Side-chain replacements in a nanobody directed at a chloroplast ATP synthase epsilon chain

The target is the chloroplastic ATP synthase epsilon chain of Chara vulgaris: MTLNLRIMAPNRIVWNSQTEQIILSTNSGQIGVLKDHTPLLTALDIGVIKIRIDSKWTTMALMGGFAMIDSNQVTILVNEAEEGNQIDLKNAQENFQLTQQSLLQAKSKKQIIEAKLAFKRAKARLEAISMIS

The starting binder is a nanobody (VHH) of 124 residues: AVQLQASGGGFVQPGGSLRLSCAASGFIAFLYDMGWFRQAPGKEREFVSYISGFGGTTYYEDSVKGRFTISRDNSKNTVYLQMNSLRAEDTATYYCAAQFPALYPSLYKEMDYWGQGTQVTVSS

Predicted complex (target, then binder):
């Protein structure tokens, strides 16, 4: 294992481990991080992070933030993060369907913007729990 | 890793039946839109059948409607295609594919994950 990963929210460390690989969701797409990745500072989109340890993947939902990569140290700063295995599946399913319905029914510019954000957050949470390591 | 493993193909006479299986690993299949596509030699890949995540709404290409049935067994994380009344024109490599649910379930050729396919040959 060749990367040191730390994911931090304002009041706690969410994740701290050595990892083999990380897949991040950025505003320009997904990027993969392996050992000896060039230095990078990037904004993260609302989406999932995938973390590989011992050839097994763990997925977390991240509600946006920043990633700093340097010298095999990966530091991720987020406002909110949820590990997939801690998300209630039934709640995530219901919320995804409700936000999808709200987005399809949104009419005003304000309603559309708010509905898209809610859907994106709900999708990230459901996707995180849908992955099996 | 995410994997889709298609199986159940083979040789069959016209009018015969086959059941294809698509076993999913690496994700909870019932949360995903899943479908079957086929490609005959020299032709583009075409949509065959689709089952939506959650509620399991099913869709079929007109040429297979009434003959093919898509289904899901959540306990086995597996999707099936029951193919009845097979015809020579059904001869193709059949691929299973999965996509995390989108706002509209219409992006058949842009699925997130693809299996390796299984050959179906209908010959008299």
């Amino acid at each position: 294992m060749t990367l040191n990963l730390r994911i931090m929210a304002p009041n706690r460390i969410v994740w701290n481990s050595q990892t083999e690989q990380i897949i991040l969701s950025t505003n320009s797409g997904q990027i993969g991080v392996l050992k000896d990745h060039t230095p990078l500072l990037t904004a993260l989109d609302i989406g999932v992070i995938k973390i590989r340890i011992d050839s097994k993947w763990t997925t977390m939902a991240l509600m946006g933030g920043f990633a700093m990569i340097d010298s095999n140290q990966v530091t991720i700063l987020v406002n909110e993060a949820e590990e997939g295995n801690q998300i209630d599946l039934k709640n995530a399913q219901e919320n995804f369907q409700l936000t999808q319905q709200s987005l399809l029914q949104a009419k005003s510019k304000k309603q559309i913007i708010e509905a898209k954000l809610a859907f994106k957050r709900a999708k990230a949470r459901l996707e995180a729990i849908s992955m099996i390591s | 890793a995410v994997q889709l493993q298609a199986s159940g193909g083979g040789f069959v006479q016209p009018g015969g039946s086959l059941r294809l299986s698509c076993a999913a690993s690496g994700f909870i299949a019932f949360l995903y839109d899943m479908g079957w596509f086929r490609q005959a030699p020299g032709k583009e890949r075409e949509f065959v059948s689709y089952i939506s995540g959650f509620g399991g709404t099913t869709y079929y290409e007109d040429s297979v409607k009434g003959r093919f049935t898509i289904s899901r067994d959540n306990s086995k994380n597996t999707v099936y295609l029951q193919m009845n009344s097979l015809r020579a024109e059904d001869t193709a490599t059949y691929y299973c594919a999965a996509q995390f649910p989108a706002l509209y379930p219409s992006l058949y050729k842009e699925m997130d994950y693809w299996g390796q396919g299984t050959q179906v040959t209908v010959s008299s």

The site is mainly helical, comprising target L89, Q93, F96, Q100, L103 and L104 in one stretch and F119, K123, L126, E127, I129 and S130 in another. Target loop residues M131 and I132 and strand residues K50 and W57 complete it. All structures and outcomes described here are computed, not measured. Numbering is sequential along each chain and follows no antibody scheme.

In the starting model, CDR1 lies against the target's C-terminal end, where binder G26 and I28 form backbone hydrogen bonds with target I132 and S130. Binder F54, in CDR2, rests near target F96. In CDR3, binder F100 covers target K123, L126 and E127, while binder residues 102 to 104 meet target Q100, L103 and L104. Each variant is made from, and compared with, the current lead, which is initially this design.

1. I28Y, in CDR1, is predicted to be neutral and is not retained. Like isoleucine, tyrosine makes the backbone hydrogen bond to target S130 and lies against S130 and I132; binder F54 also gains contact with target Q97. An aromatic ring appears to be an adequate substitute for the aliphatic side chain here.

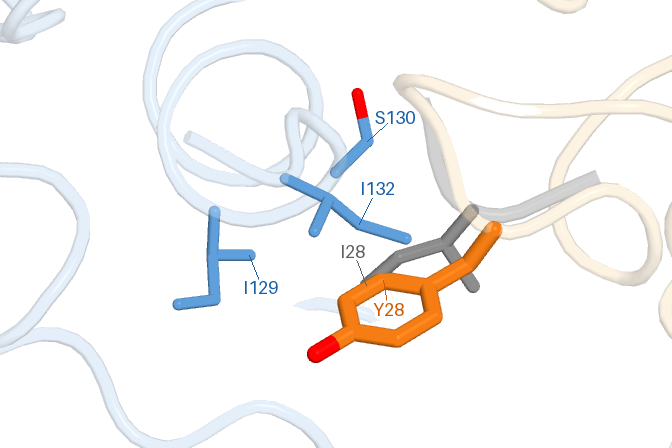
I28Y beside target I129, S130 and I132, with the old side chain in gray, the new one in orange and target residues in blue. These views use one predicted model apiece and draw its polar contacts as dashes; the text goes by what most predictions agree on, which may be fewer bonds.

2. L103I, in CDR3, scores below the current lead. The binder's leucine sits against target L103 and L104, whereas the isoleucine variant cannot be placed reliably. Since the two residues are isomers, the cost may lie in shape, with branching next to the backbone suiting this version of the loop less well.

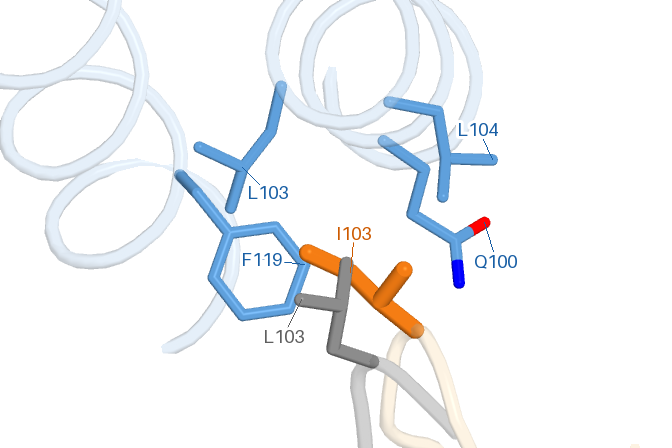
Binder L103I with target Q100, L103, L104 and F119.

3. F54L, in CDR2, scores about level with the current lead, which stays in place. Leucine preserves the contacts of phenylalanine with target Q93, F96 and L126 and adds Q97. This suggests that the patch does not require an aromatic partner.

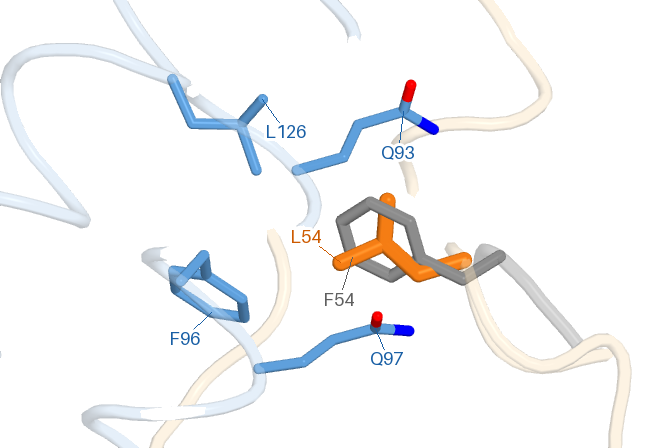
F54L among target Q93, F96, Q97 and L126.

4. I28Q in CDR1, combined with P101K and L103N in CDR3, is inferior by the score. In the current lead, binder I28 and L103 cover hydrophobic target residues, while P101 only grazes target F96 and K123. The variant has no dependable binding geometry. Polar amides may serve those patches poorly, and removing proline may loosen the loop, but the effects cannot be separated.

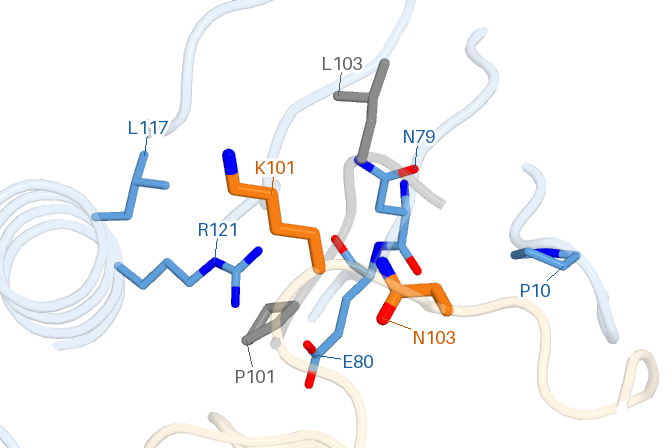
Binder L103N and P101K with target P10, N79, E80, L117 and R121, the old binder superimposed on the new pose.

5. For I28S, the predicted effect is negative. Isoleucine contacts target S130 and I132, and the position of the serine is uncertain. Serine could in principle make the same backbone hydrogen bond, so the loss of nonpolar side-chain surface is the likelier cause.

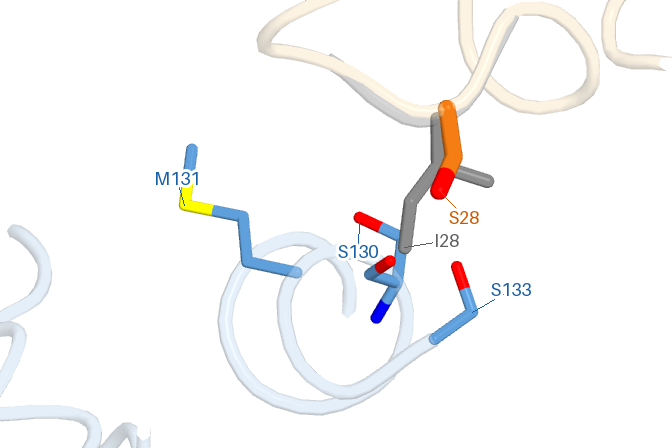
I28S with target S130, M131 and S133, the old binder superimposed on the new pose.

6. I28T is expected to give a weaker binder. Its model is too uncertain to show whether the contacts with target S130 and I132 survive. Threonine shares the β-branching of isoleucine but is smaller and carries a hydroxyl, so branching alone seems insufficient at this position.

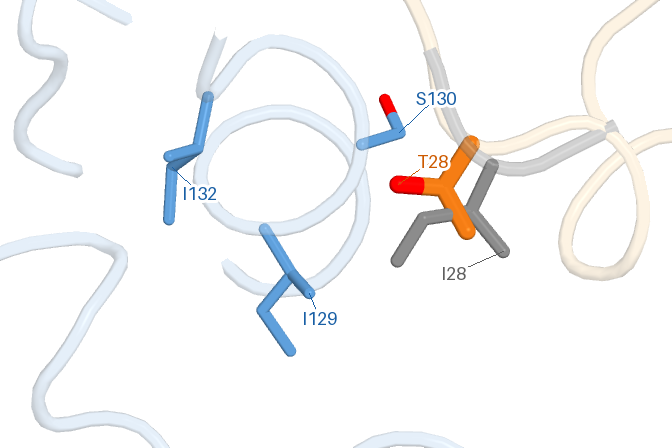
I28T beside target I129, S130 and I132.

7. G26L and Y32L in CDR1, together with Y104M in CDR3, are predicted to be deleterious. Beforehand, binder G26 pairs with the backbone of target I132, Y32 hydrogen-bonds to target S130, and Y104 leans on target L104. No reliable arrangement emerges afterwards. The variant gives up the backbone freedom of glycine and two aromatic rings, and any of these could matter.

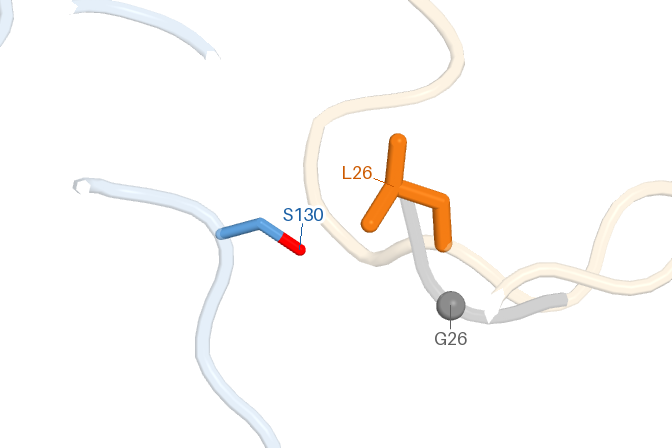
G26L near target S130, the old binder superimposed on the new pose.

8. L103F, in the binder's CDR3, scores below the current lead. The leucine's fit against target L103 and L104 gives way to an ill-defined complex. Hydrophobicity alone is apparently not enough, and the rigid ring may be too bulky for this patch.

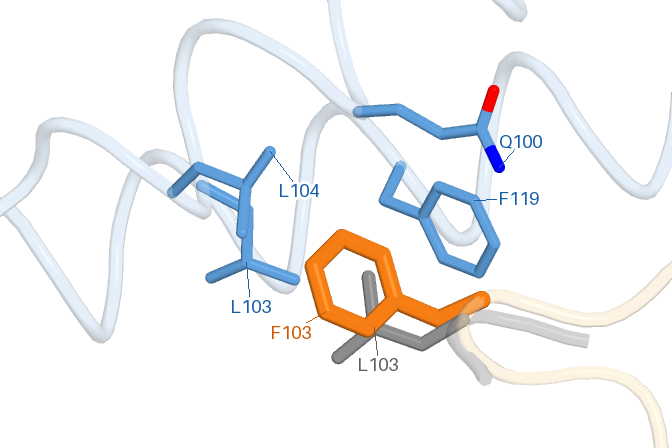
Binder L103F with target Q100, L103, L104 and F119.

9. A102G, in CDR3, is superior by the score, and the variant becomes the current lead. Glycine keeps the backbone hydrogen bond that alanine makes to target Q100, while binder L31 loses contact with target L89. These contacts do not explain the gain. One possibility is that glycine lets the loop adopt a less strained conformation against the helix.

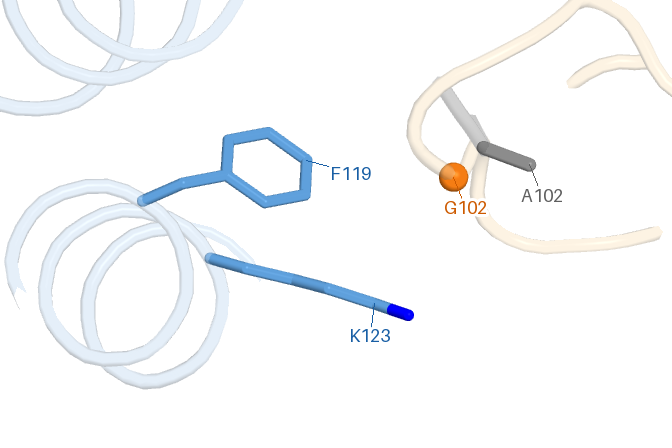
A102G with target F119 and K123.

10. Y32W, in CDR1, has a negative predicted effect. Tryptophan still hydrogen-bonds to target S130, but its packing moves from S130 to M131. The rest of the loop adjusts: binder G26 and F27 form backbone hydrogen bonds to target S133, and I28 reaches target L89. Meanwhile, binder G26 and I28 lose their hold on target I132, and L31 leaves target L126. The new contacts seem not to repay those lost in accommodating the larger ring.

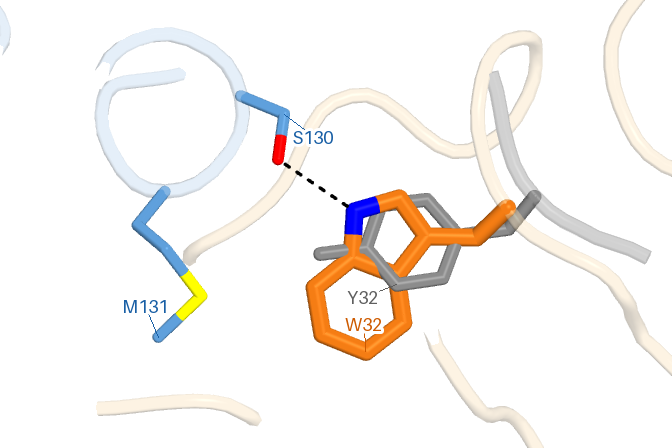
Y32W beside target S130 and M131.

11. L103I, now in a binder carrying G102, is predicted to be neutral and is not kept. Both leucine and isoleucine make a backbone hydrogen bond to target Q100 and touch target L103 and L104. Isoleucine also reaches target F119, and binder Y113 gains a hydrogen bond to target K50, without net benefit. The contrast with variant 2 suggests that the neighbouring glycine makes β-branching easier to accept.

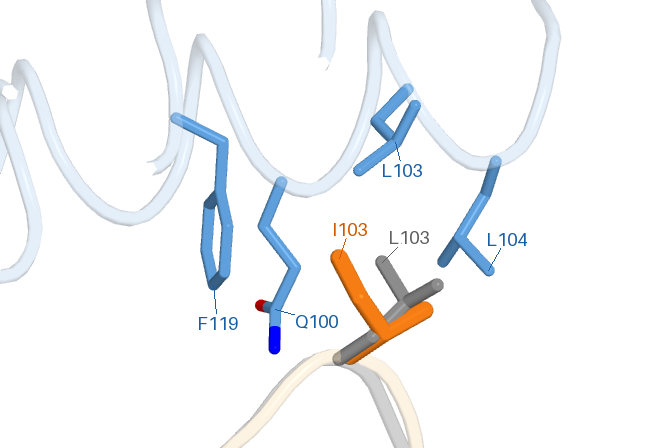
Binder L103I among target Q100, L103, L104 and F119.

12. G102S, in CDR3, is inferior by the score. Serine only brushes target Q100, F119 and K123, and the backbone hydrogen bonds from binder positions 102 and 103 to Q100 both disappear. Binder G26 and I28 also release target I132. New contacts, from binder I28, L103 and Y113 to target L89, F119 and K50 respectively, do not compensate. With both alanine and serine scoring below glycine, a side chain here probably hinders the loop's approach.

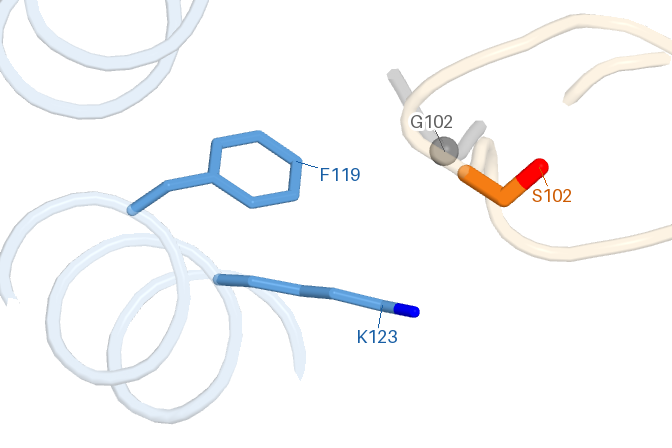
G102S with target F119 and K123.

13. L31Y, in CDR1, is expected to give a much weaker binder. Leucine bridges the two helical stretches by touching target Q93, L126 and S130, whereas the tyrosine variant has no trustworthy placement. A long, rigid phenol plausibly fails to fit the space that leucine occupies.

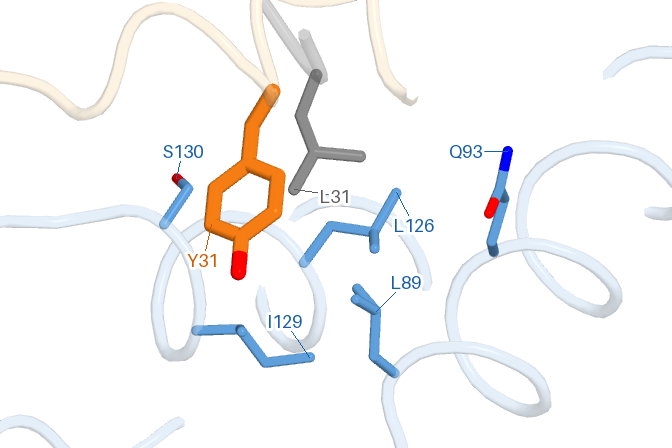
L31Y among target L89, Q93, L126, I129 and S130.

14. F54L, now on the G102 background, scores slightly above the current lead and is carried forward. Phenylalanine here contacts target Q93, F96, Q97 and L126, while leucine retains only Q93 and F96. The reduced contact does not account for the small gain. Together with variant 3, the result suggests that the ring is dispensable.

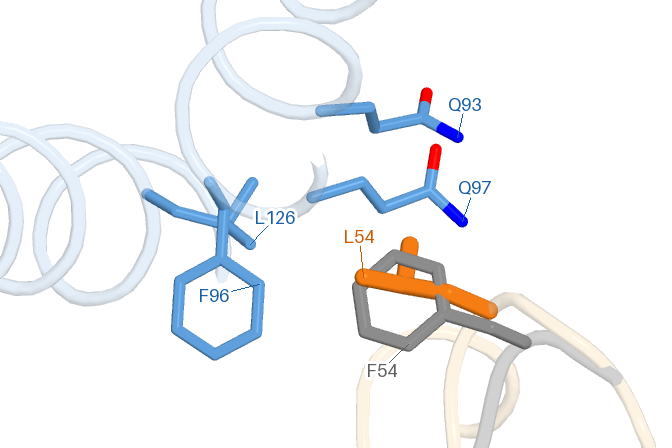
F54L with target Q93, F96, Q97 and L126.

15. F27N, in CDR1, is predicted to be strongly deleterious. Phenylalanine makes only glancing contact with target S130, M131 and I132, yet the asparagine variant cannot be positioned with confidence. Direct contacts hardly explain so large an effect. An aromatic residue here often supports the fold of CDR1, and F27 may hold its neighbours in place for their backbone hydrogen bonds.

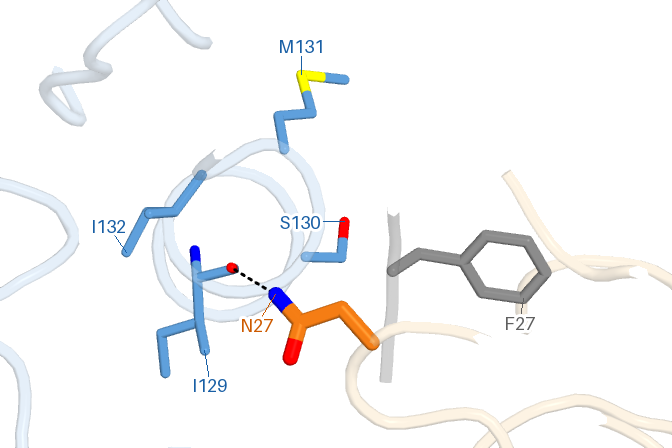
F27N beside target I129, S130, M131 and I132.

16. I28N scores far below the current lead. The contacts of isoleucine with target S130 and I132 have no reliable counterpart in the new model. Asparagine, serine and threonine are thus all disfavored, while tyrosine is tolerated, which points to a need for substantial nonpolar surface against target I132.

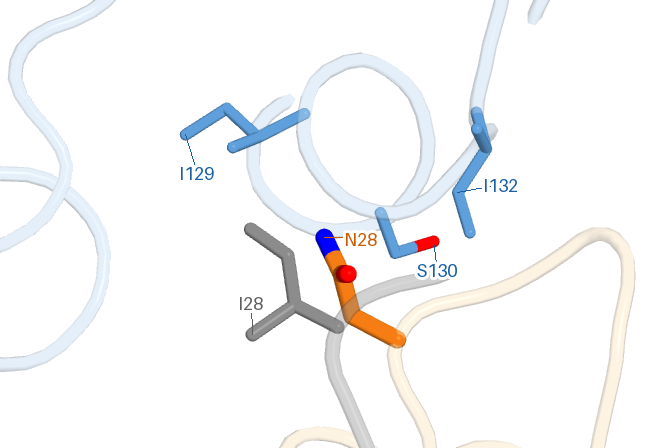
I28N with target I129, S130 and I132.

17. A29F and Y32W in CDR1, together with L103V in CDR3, are predicted to be beneficial, and all three are retained. Neither alanine nor phenylalanine at binder position 29 makes steady contact with the target. W32 keeps the tyrosine's hydrogen bond and packing with target S130 and adds M131. V103 lacks the leucine's backbone hydrogen bond to target Q100, but touches target F119 as well as L103 and L104. Elsewhere, binder Y113 gains target M131, L54 loses target Q93, and D112 approaches target E127, a potentially repulsive pairing. Broader hydrophobic coverage may explain the gain, though no single replacement can be credited. Since Y32W alone scores below its parent in variant 10, its effect may depend on context or be outweighed here.

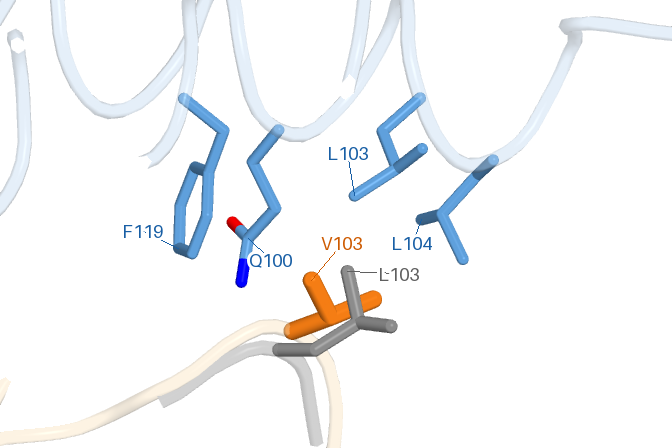
Binder L103V with target Q100, L103, L104 and F119.

Variant 17 is the best design overall, carrying A29F, Y32W, F54L, A102G and L103V. It scores far above the starting design, and its interface is predicted with moderate confidence.

Its sequence is: AVQLQASGGGFVQPGGSLRLSCAASGFIFFLWDMGWFRQAPGKEREFVSYISGLGGTTYYEDSVKGRFTISRDNSKNTVYLQMNSLRAEDTATYYCAAQFPGVYPSLYKEMDYWGQGTQVTVSS

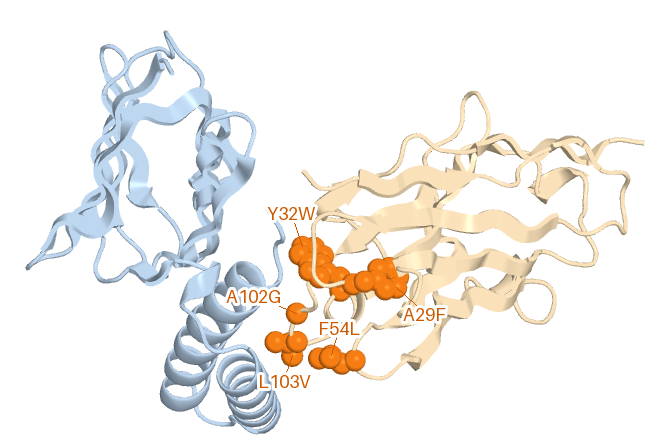
The final complex, with the target in pale blue, the binder in pale orange and the side chains that differ from the start as orange spheres.

The predictions favor a binder that holds the target's C-terminal end through CDR1 and covers the adjoining helices with CDR3. In CDR1, binder G26 and I28 pair with the backbones of target I132 and S130, and position 28 calls for a large, mostly nonpolar side chain, either isoleucine or tyrosine. Phenylalanine is favored at binder position 27, where it finally rests on target M131, and leucine at 31, between target Q93, L126 and S130. Binder position 32 suits an aromatic residue able to hydrogen-bond to target S130, although tryptophan is supported only alongside A29F and L103V.

In CDR3, the predictions favor glycine at 102, with its backbone bonded to target Q100, and a modest aliphatic side chain at 103 facing target L103, L104 and F119. Binder F100 covers target K123, L126 and E127, P101 meets target F96, Y104 meets target L104, and Y113 engages target K50 and M131, but none of these four is tested individually. CDR2 position 54 seems less demanding, accepting leucine or phenylalanine.

The predictions argue most strongly against asparagine at binder position 27 or 28 and tyrosine at 31. They also disfavor serine or threonine at 28, serine at 102 and phenylalanine at 103. Added contacts are an unreliable guide by themselves, since both variants that gain them while releasing target I132 are expected to bind more weakly.